# Mutating a minibinder against a Francisella peptidase-domain protein

A phenylalanine on one of the target's strands lies among hydrophobic side chains from the starting design, an 89-residue minibinder. The target is a Peptidase S24/S26A/S26B/S26C domain-containing protein from Francisella.

Target sequence: MSKNNQNIENLFGIKIKNDVMSNSAHDKNLIKGDFVIFDKTLEAKPNRVAIVENKYNDTFIVLLDKNPKNELIGRFISEDYKDVVIPVERVLGIATKKISNIRYF

Starting binder: MKLYGIDANAIAFEANDTLYIIYADDGKLNVYLIPKSKFEDEENIEKVDMKYATIVNASSFEELPEEVKEFLRKLGIDYDELLEYLLSQ

Computed backbone of the complex, before any changes:
Amino acid sequence: MSKNNQNIENLFGIKIKNDVMSNSAHDKNLIKGDFVIFDKTLEAKPNRVAIVENKYNDTFIVLLDKNPKNELIGRFISEDYKDVVIPVERVLGIATKKISNIRYF
Amino acid sequence: MKLYGIDANAIAFEANDTLYIIYADDGKLNVYLIPKSKFEDEENIEKVDMKYATIVNASSFEELPEEVKEFLRKLGIDYDELLEYLLSQ
Repeated sequence: MSKNNQNIENLFGIKIKNDVMSNSAHDKNLIKGDFVIFDKTLEAKPNRVAIVENKYNDTFIVLLDKNPKNELIGRFISEDYKDVVIPVERVLGIATKKISNIRYF
Repeated sequence: MKLYGIDANAIAFEANDTLYIIYADDGKLNVYLIPKSKFEDEENIEKVDMKYATIVNASSFEELPEEVKEFLRKLGIDYDELLEYLLSQ
């Protein structure tokens, strides 16, 4: 049984504000309003959702993949952005929990 | 459809400058209490270090934060009804 991170100092939460990771047919779907917990200490691997920086310090939430040279890259899963490739300079954190379908009162 | 770890449904409300997010995990209600002032608004995200949050794992109505108890009383539902709703989503 996998357990989420016990060390709160390594965690940060993010409210999703755009739809670049929005794809209702994808198991890593993220939509506006989702609250996602990232862990700074988890290993970056393909098929993990991560928050990354490119070399210009622009920040992206991506699905990690590798290019043919075996270099880490980020992809978006939205159909509108499926051809975009994000070069990964740094991985800031790996998503460990998604809280979705949040009904606000 | 799971992210790496837990995917959960939730309800949320604000009281006293605090965002309360309530979700079900391990058969219990879990509550994040997040000070709204600790969110940092950036172009594509709102980010908060979770060191500023309080996490409550409540096994019963009595263990819930007082503001959550008040919220449930206003809705006229009990602990088990909320838990069942969240698990059924």

All structures and binding outcomes here are computed predictions, with no experimental measurements behind them.

That phenylalanine, target Phe35, meets binder Ile21, Tyr32, Ile34, Phe39 and Val48. The binder's fourth strand forms backbone hydrogen bonds with target Gly13 and Lys15, and its first strand with target Arg103 and Phe105. Each candidate is compared with its parent sequence, the best design so far.

## Candidate 1: K47R

Introducing K47R into the binder increases its predicted affinity. On the fourth strand, arginine lies against target Phe12 and Ile14 as lysine did, so these contacts do not explain the gain. Elsewhere, binder Asn9 gains hydrogen bonds to target Ser100 and Asn101, while some contacts nearer the binder's N-terminus disappear. K47R is carried forward.

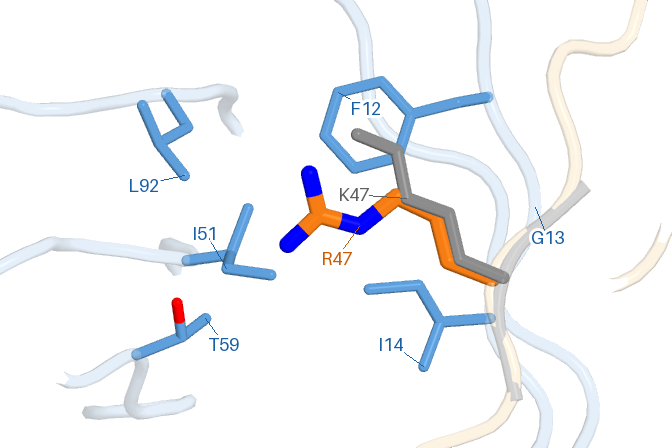
K47R, with the old side chain gray and the new one orange, near target Phe12 and Ile14 in blue. Each close-up shows one of several predicted models, with close polar atoms joined by dashes; the discussion ignores those that don't recur across predictions.

## Candidate 2: V48T

With V48T, the binder is predicted to hold the target more loosely. Threonine preserves the fourth strand's backbone bond to target Gly13 but loses valine's contact with target Phe35. The two side chains are similar in shape, so the likely cost is a hydroxyl in a hydrophobic spot. The parent sequence stays.

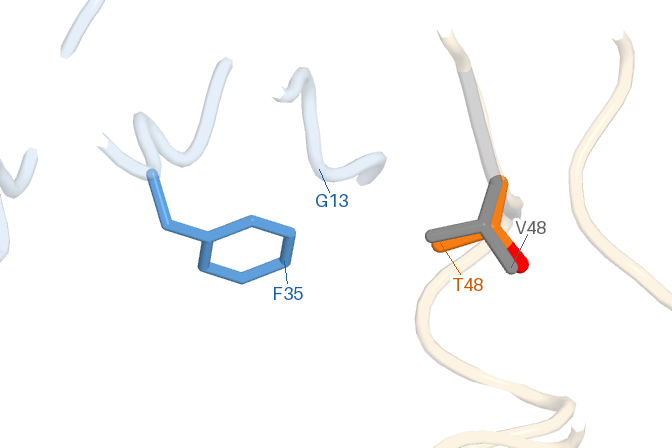
V48T beside target Gly13 and Phe35.

## Candidate 3: A10T and D41S

The modeled complex suggests that A10T with D41S greatly loosens binding. On the binder's first strand, Thr10 adds contact with target Ile99 and a backbone bond to target Asn101. In a binder loop, Ser41 gives up aspartate's salt bridge to target Lys17. Either the lost charge pair or the extra bulk could be responsible, and neither mutation is kept.

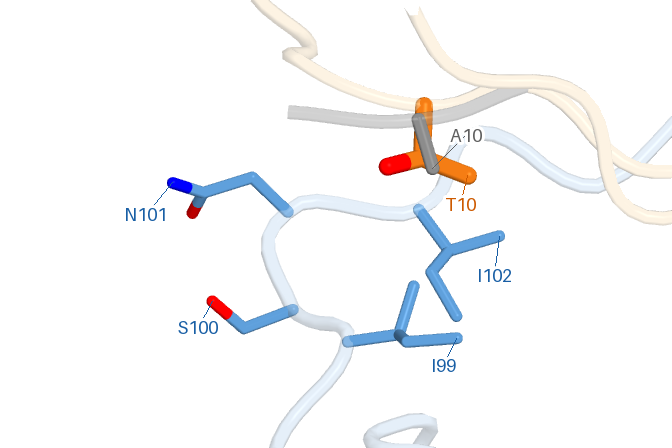
A10T beside target Ile99, Asn101 and Ile102.

## Candidate 4: D49F

Following D49F, predicted affinity falls far below that of the parent sequence. Binder Asp49, on the fourth strand, only grazes target Leu11, Phe12 and Lys40. Phenylalanine instead meets target Gly13, Ile14 and Lys15 in a shifted pose, and binder Ile21 loses target Ile99. The ring may find its new contacts at the expense of the wider fit. It is discarded.

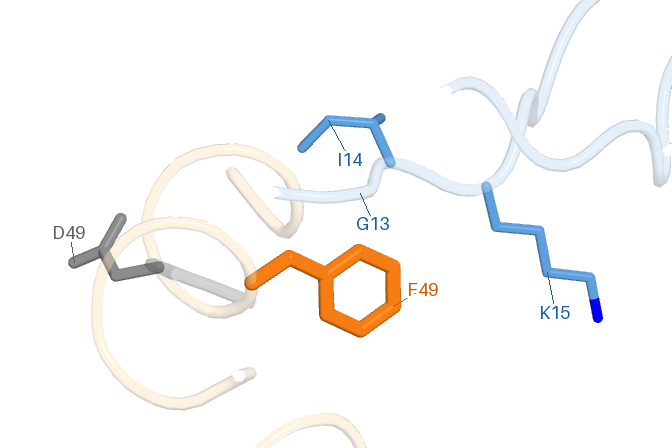
D49F near target Gly13, Ile14 and Lys15, with the old binder overlaid on the new pose.

## Candidate 5: E46Q and R47V

Consider E46Q with R47V: computed affinity is sharply lowered. On the binder's fourth strand, Gln46 keeps target Lys15 but loses Lys17, and the short Val47 keeps target Ile14 but loses Phe12. The binder shifts, and its Asp41 salt bridge breaks. Both lost charge and lost reach may matter. The pair is dropped.

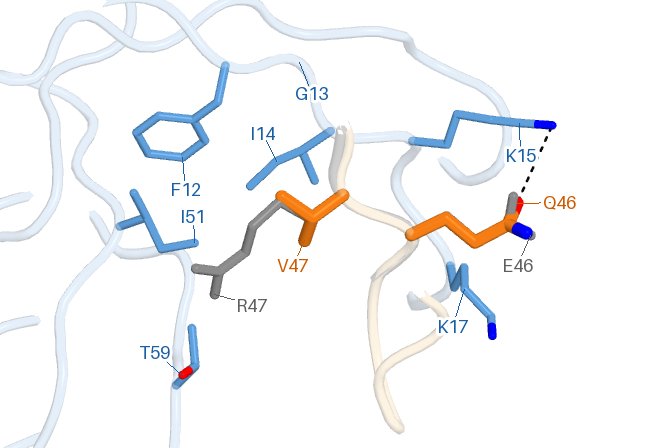
E46Q and R47V near target Phe12, Ile14, Lys15 and Lys17.

## Candidate 6: F39L and E43L

Introducing F39L and E43L into a binder loop greatly decreases predicted affinity. Leucine at 39 lacks the aromatic ring that met target Phe35 and makes no lasting contact. Position 43 stays peripheral, brushing target Thr59 instead of Lys17. The binder moves, bringing its Arg47 near the like-charged target Lys40. Lost aromatic packing is a plausible but unisolated cause, and the parent sequence stands.

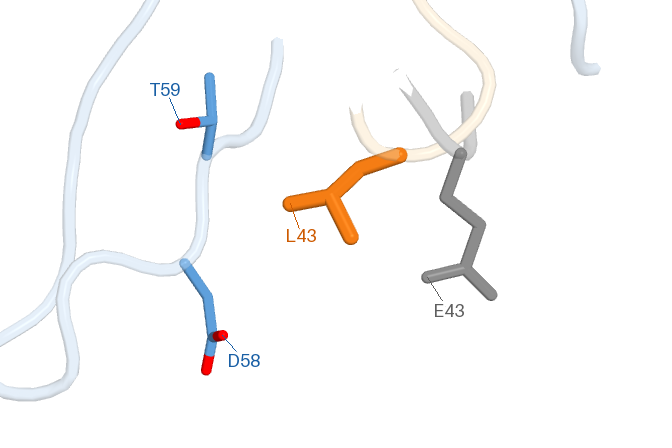
E43L near target Asp58 and Thr59.

## Candidate 7: A10V and F39M

With A10V and F39M, binding is predicted to be looser. Binder Val10 reaches target Ile99, but the flexible Met39 fails to hold target Phe35. Binder Ile21 and Tyr32 also lose target Ile99 and Phe35, respectively, suggesting a less well packed hydrophobic center. Both mutations are set aside.

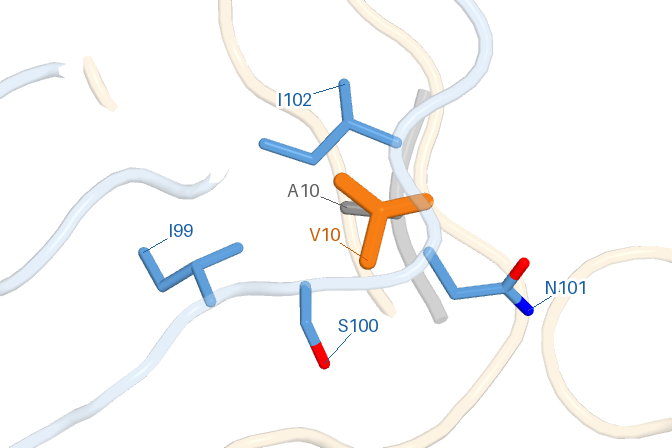
A10V beside target Ile99, Asn101 and Ile102.

## Candidate 8: I34E and E42P

The modeled complex suggests that I34E with E42P loosens binding severely. On the binder's third strand, glutamate abandons isoleucine's contact with target Phe35. In the loop, proline loses the backbone hydrogen bond to target Lys17, and the pose changes. A charge suits a hydrophobic patch poorly and proline constrains the backbone, so either could contribute. Neither is retained.

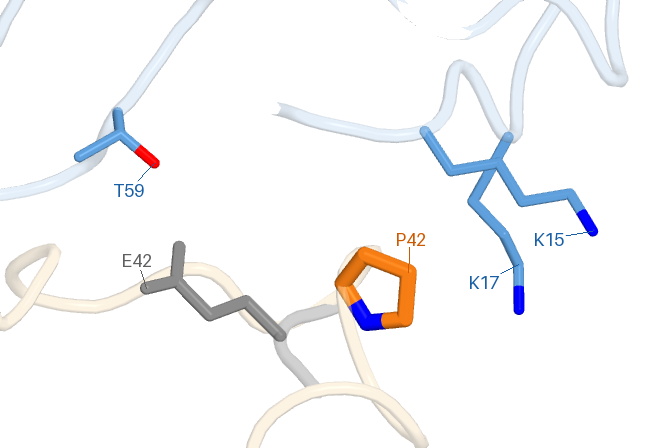
E42P near target Lys15, Lys17 and Thr59.

## Candidate 9: A12I and N44I

Following A12I and N44I, predicted affinity decreases. Binder Ile12 keeps its first-strand pairing and adds contact with target Ile102. In the binder loop, Ile44 keeps the backbone bond to target Lys17 but cannot replace asparagine's hydrogen bond to target Asn18. That loss may outweigh the added packing. The parent sequence is unchanged.

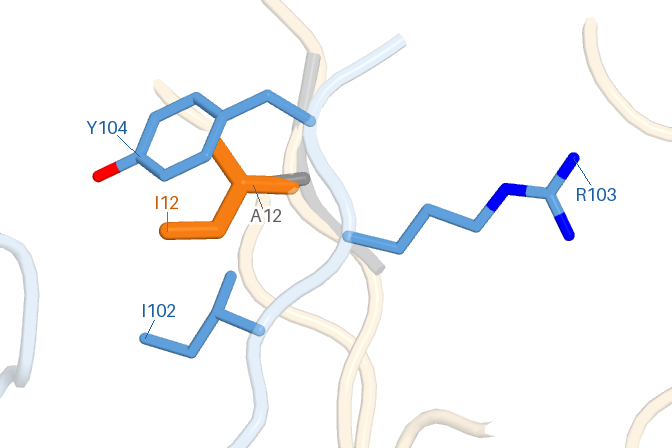
A12I beside target Ile102, Arg103 and Tyr104.

## Candidate 10: E46Q

Consider E46Q alone: predicted affinity is lowered. Glutamine retains the backbone bond to target Lys15 but loses contact with target Lys17, suggesting that these lysines prefer an acidic neighbor. The decline is smaller than in candidate 5, which implies that R47V added harm there. Binder Glu46 stays.

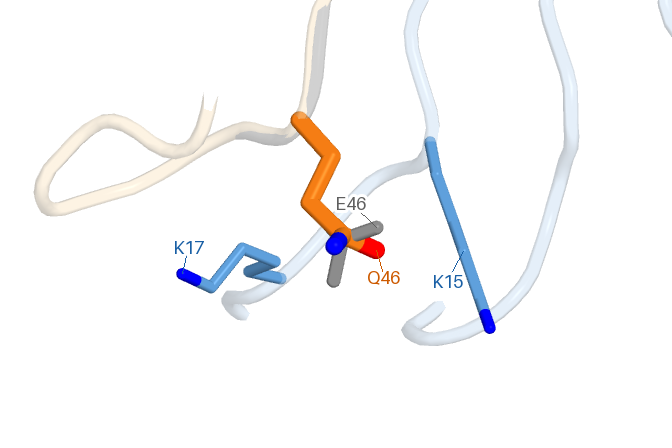
E46Q beside target Lys15 and Lys17.

## Candidate 11: I11Q and V48T

Introducing I11Q and V48T decreases computed affinity. Binder Gln11, on the first strand, still rests against target Phe105 and adds Arg103. Binder Thr48 keeps only its backbone bond, with no packing against target Gly13 or Phe35. V48T was unfavorable alone and could account for this result, leaving the effect of I11Q unclear. Both are dropped.

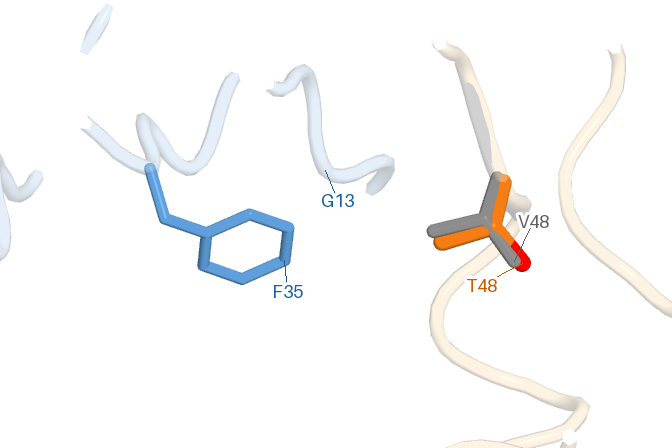
V48T with target Gly13 and Phe35.

## Candidate 12: I22V and E43D

With I22V and E43D, the binder is predicted to bind more tightly. Each mutation removes one carbon. Position 22, on the binder's second strand, has no stable target contact before or after, and binder Asp43 skims target Asn57 rather than Lys17.

These contacts do not explain the gain. It may be indirect, since binder Tyr23, Phe39 and Ile45 pick up target Lys97, Lys15 and Thr59, respectively. Both mutations join the parent sequence.

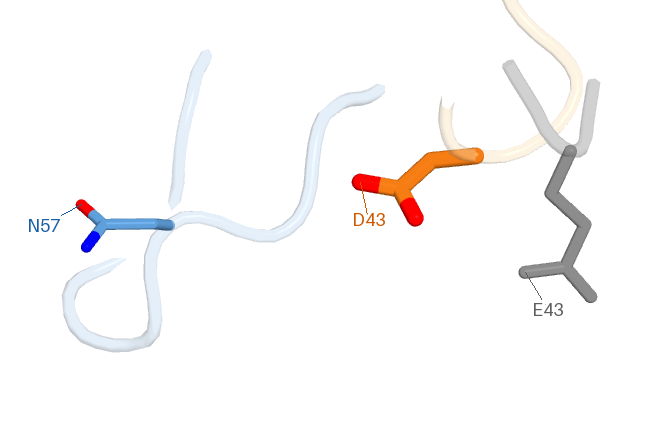
E43D near target Asn57.

## Candidate 13: N44D and I45Y

The modeled complex suggests that N44D with I45Y tightens binding. In this parent sequence, binder Asn44 only brushes target Lys17; aspartate makes a backbone bond there and a hydrogen bond to target Asn18.

On the fourth strand, binder Tyr45 keeps isoleucine's contacts with target Ile14 and Thr59, extends to Ile51 and Ile61, and hydrogen-bonds to Thr59. A large ring with a polar tip seems suited to this mostly hydrophobic patch, although neither mutation is tested alone. Both are carried forward.

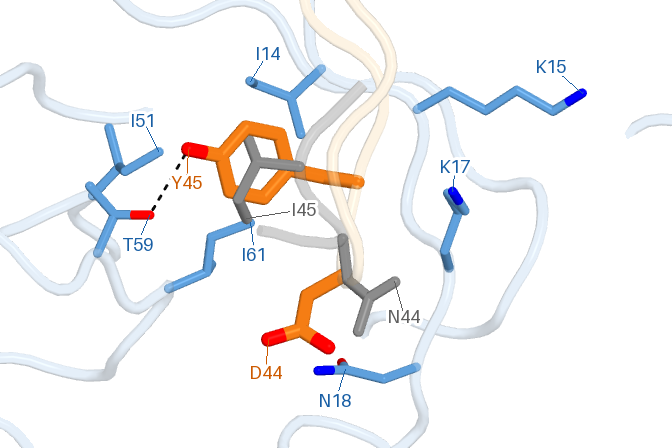
I45Y and N44D among target Ile14, Lys17, Asn18, Ile51, Thr59 and Ile61.

## Candidate 14: D43E

Following D43E, predicted affinity is roughly maintained. Either acid at this loop position makes only glancing contact with target Lys17, so its length appears to matter little in this background. The parent sequence keeps Asp43.

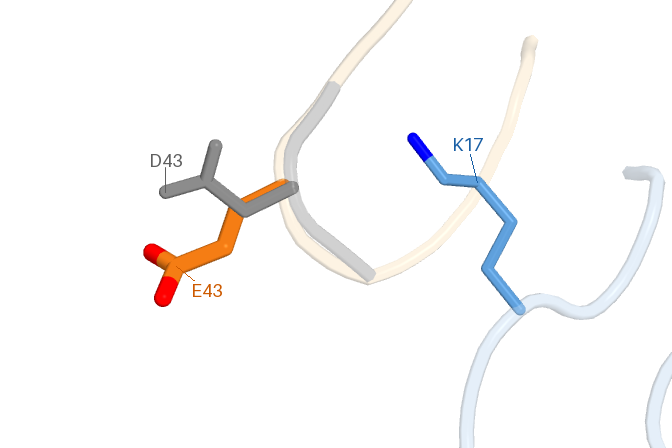
D43E near target Lys17.

## Candidate 15: V48I

Consider V48I: modeled affinity is neither appreciably raised nor lowered. Isoleucine preserves valine's backbone bond and its packing against target Gly13 and Phe35. Unlike threonine, it is fully hydrophobic, which probably explains why it is tolerated. Binder Val48 remains.

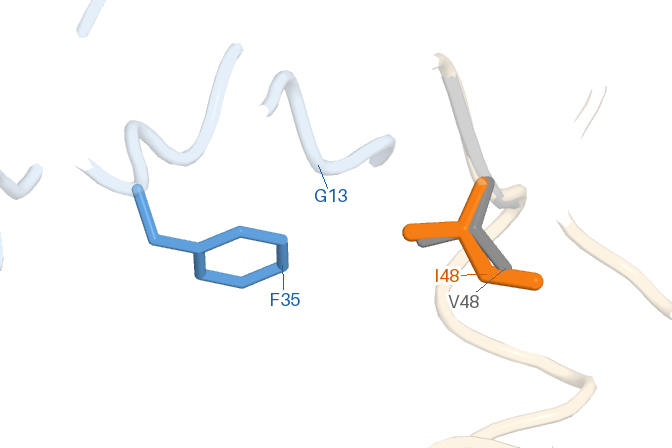
V48I beside target Gly13 and Phe35.

## Candidate 16: A10S and V48H

Introducing A10S and V48H decreases predicted affinity steeply. Binder Ser10 adds a backbone bond to target Asn101. Binder His48 touches target Phe35 but no longer packs against Gly13, while binder Tyr32 and Tyr23 lose target Phe35 and Ile99, respectively. A bulky, polar ring may disturb this cluster, though serine could share the blame. Neither is kept.

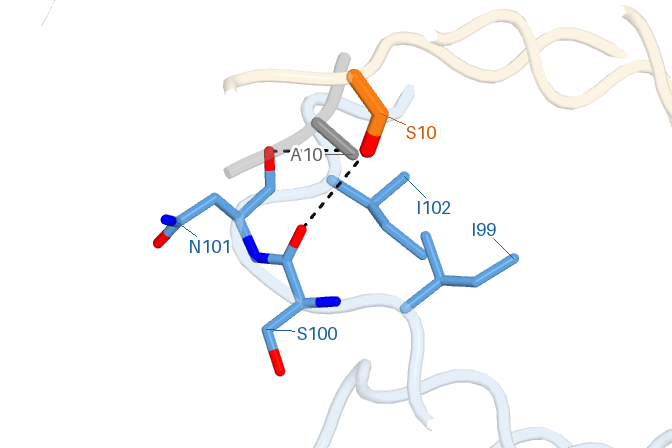
A10S beside target Ile99, Asn101 and Ile102.

## What this target wants from a binder

The best design is candidate 13, carrying I22V, E43D, N44D, I45Y and K47R. It is predicted to bind far better than the start, with a confidently modeled interface.

Final binder: MKLYGIDANAIAFEANDTLYIVYADDGKLNVYLIPKSKFEDEDDYERVDMKYATIVNASSFEELPEEVKEFLRKLGIDYDELLEYLLSQ

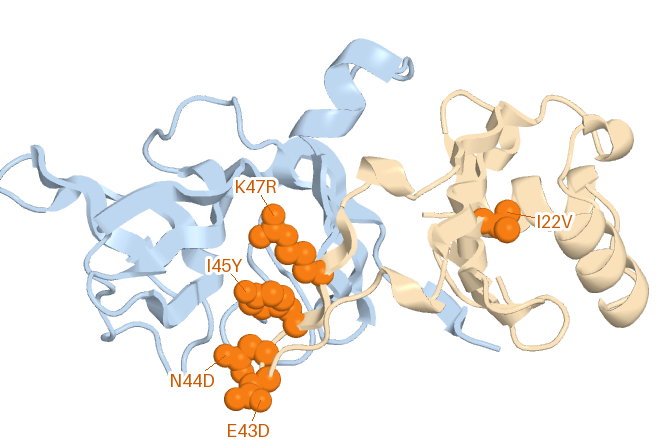
The final complex, with the target pale blue, the binder pale orange and side chains that differ from the start as orange spheres.

The predictions favor hydrophobic cover around target Phe35, supplied by binder Ile21, Tyr32, Ile34, Phe39, Met50 and valine or isoleucine at 48. They favor keeping both paired strands, with binder Ala10 and Ala12 on the first, although larger residues there are tried only alongside other mutations.

Along the binder's fourth strand and the loop before it, they favor a long arginine at 47 over target Phe12 and Ile14, and acids at 41 and 46 near target Lys17 and Lys15. They also favor binder Asp44 and Tyr45 together, one bonding to target Asn18 and the other covering the isoleucines around target Thr59.

The predictions argue against polar residues at binder position 48, phenylalanine at 49 and removing the charge at 46. On the weaker evidence of paired mutations, they also discourage a charge at 34, loss of the ring at 39, proline at 42 and a short side chain at 47.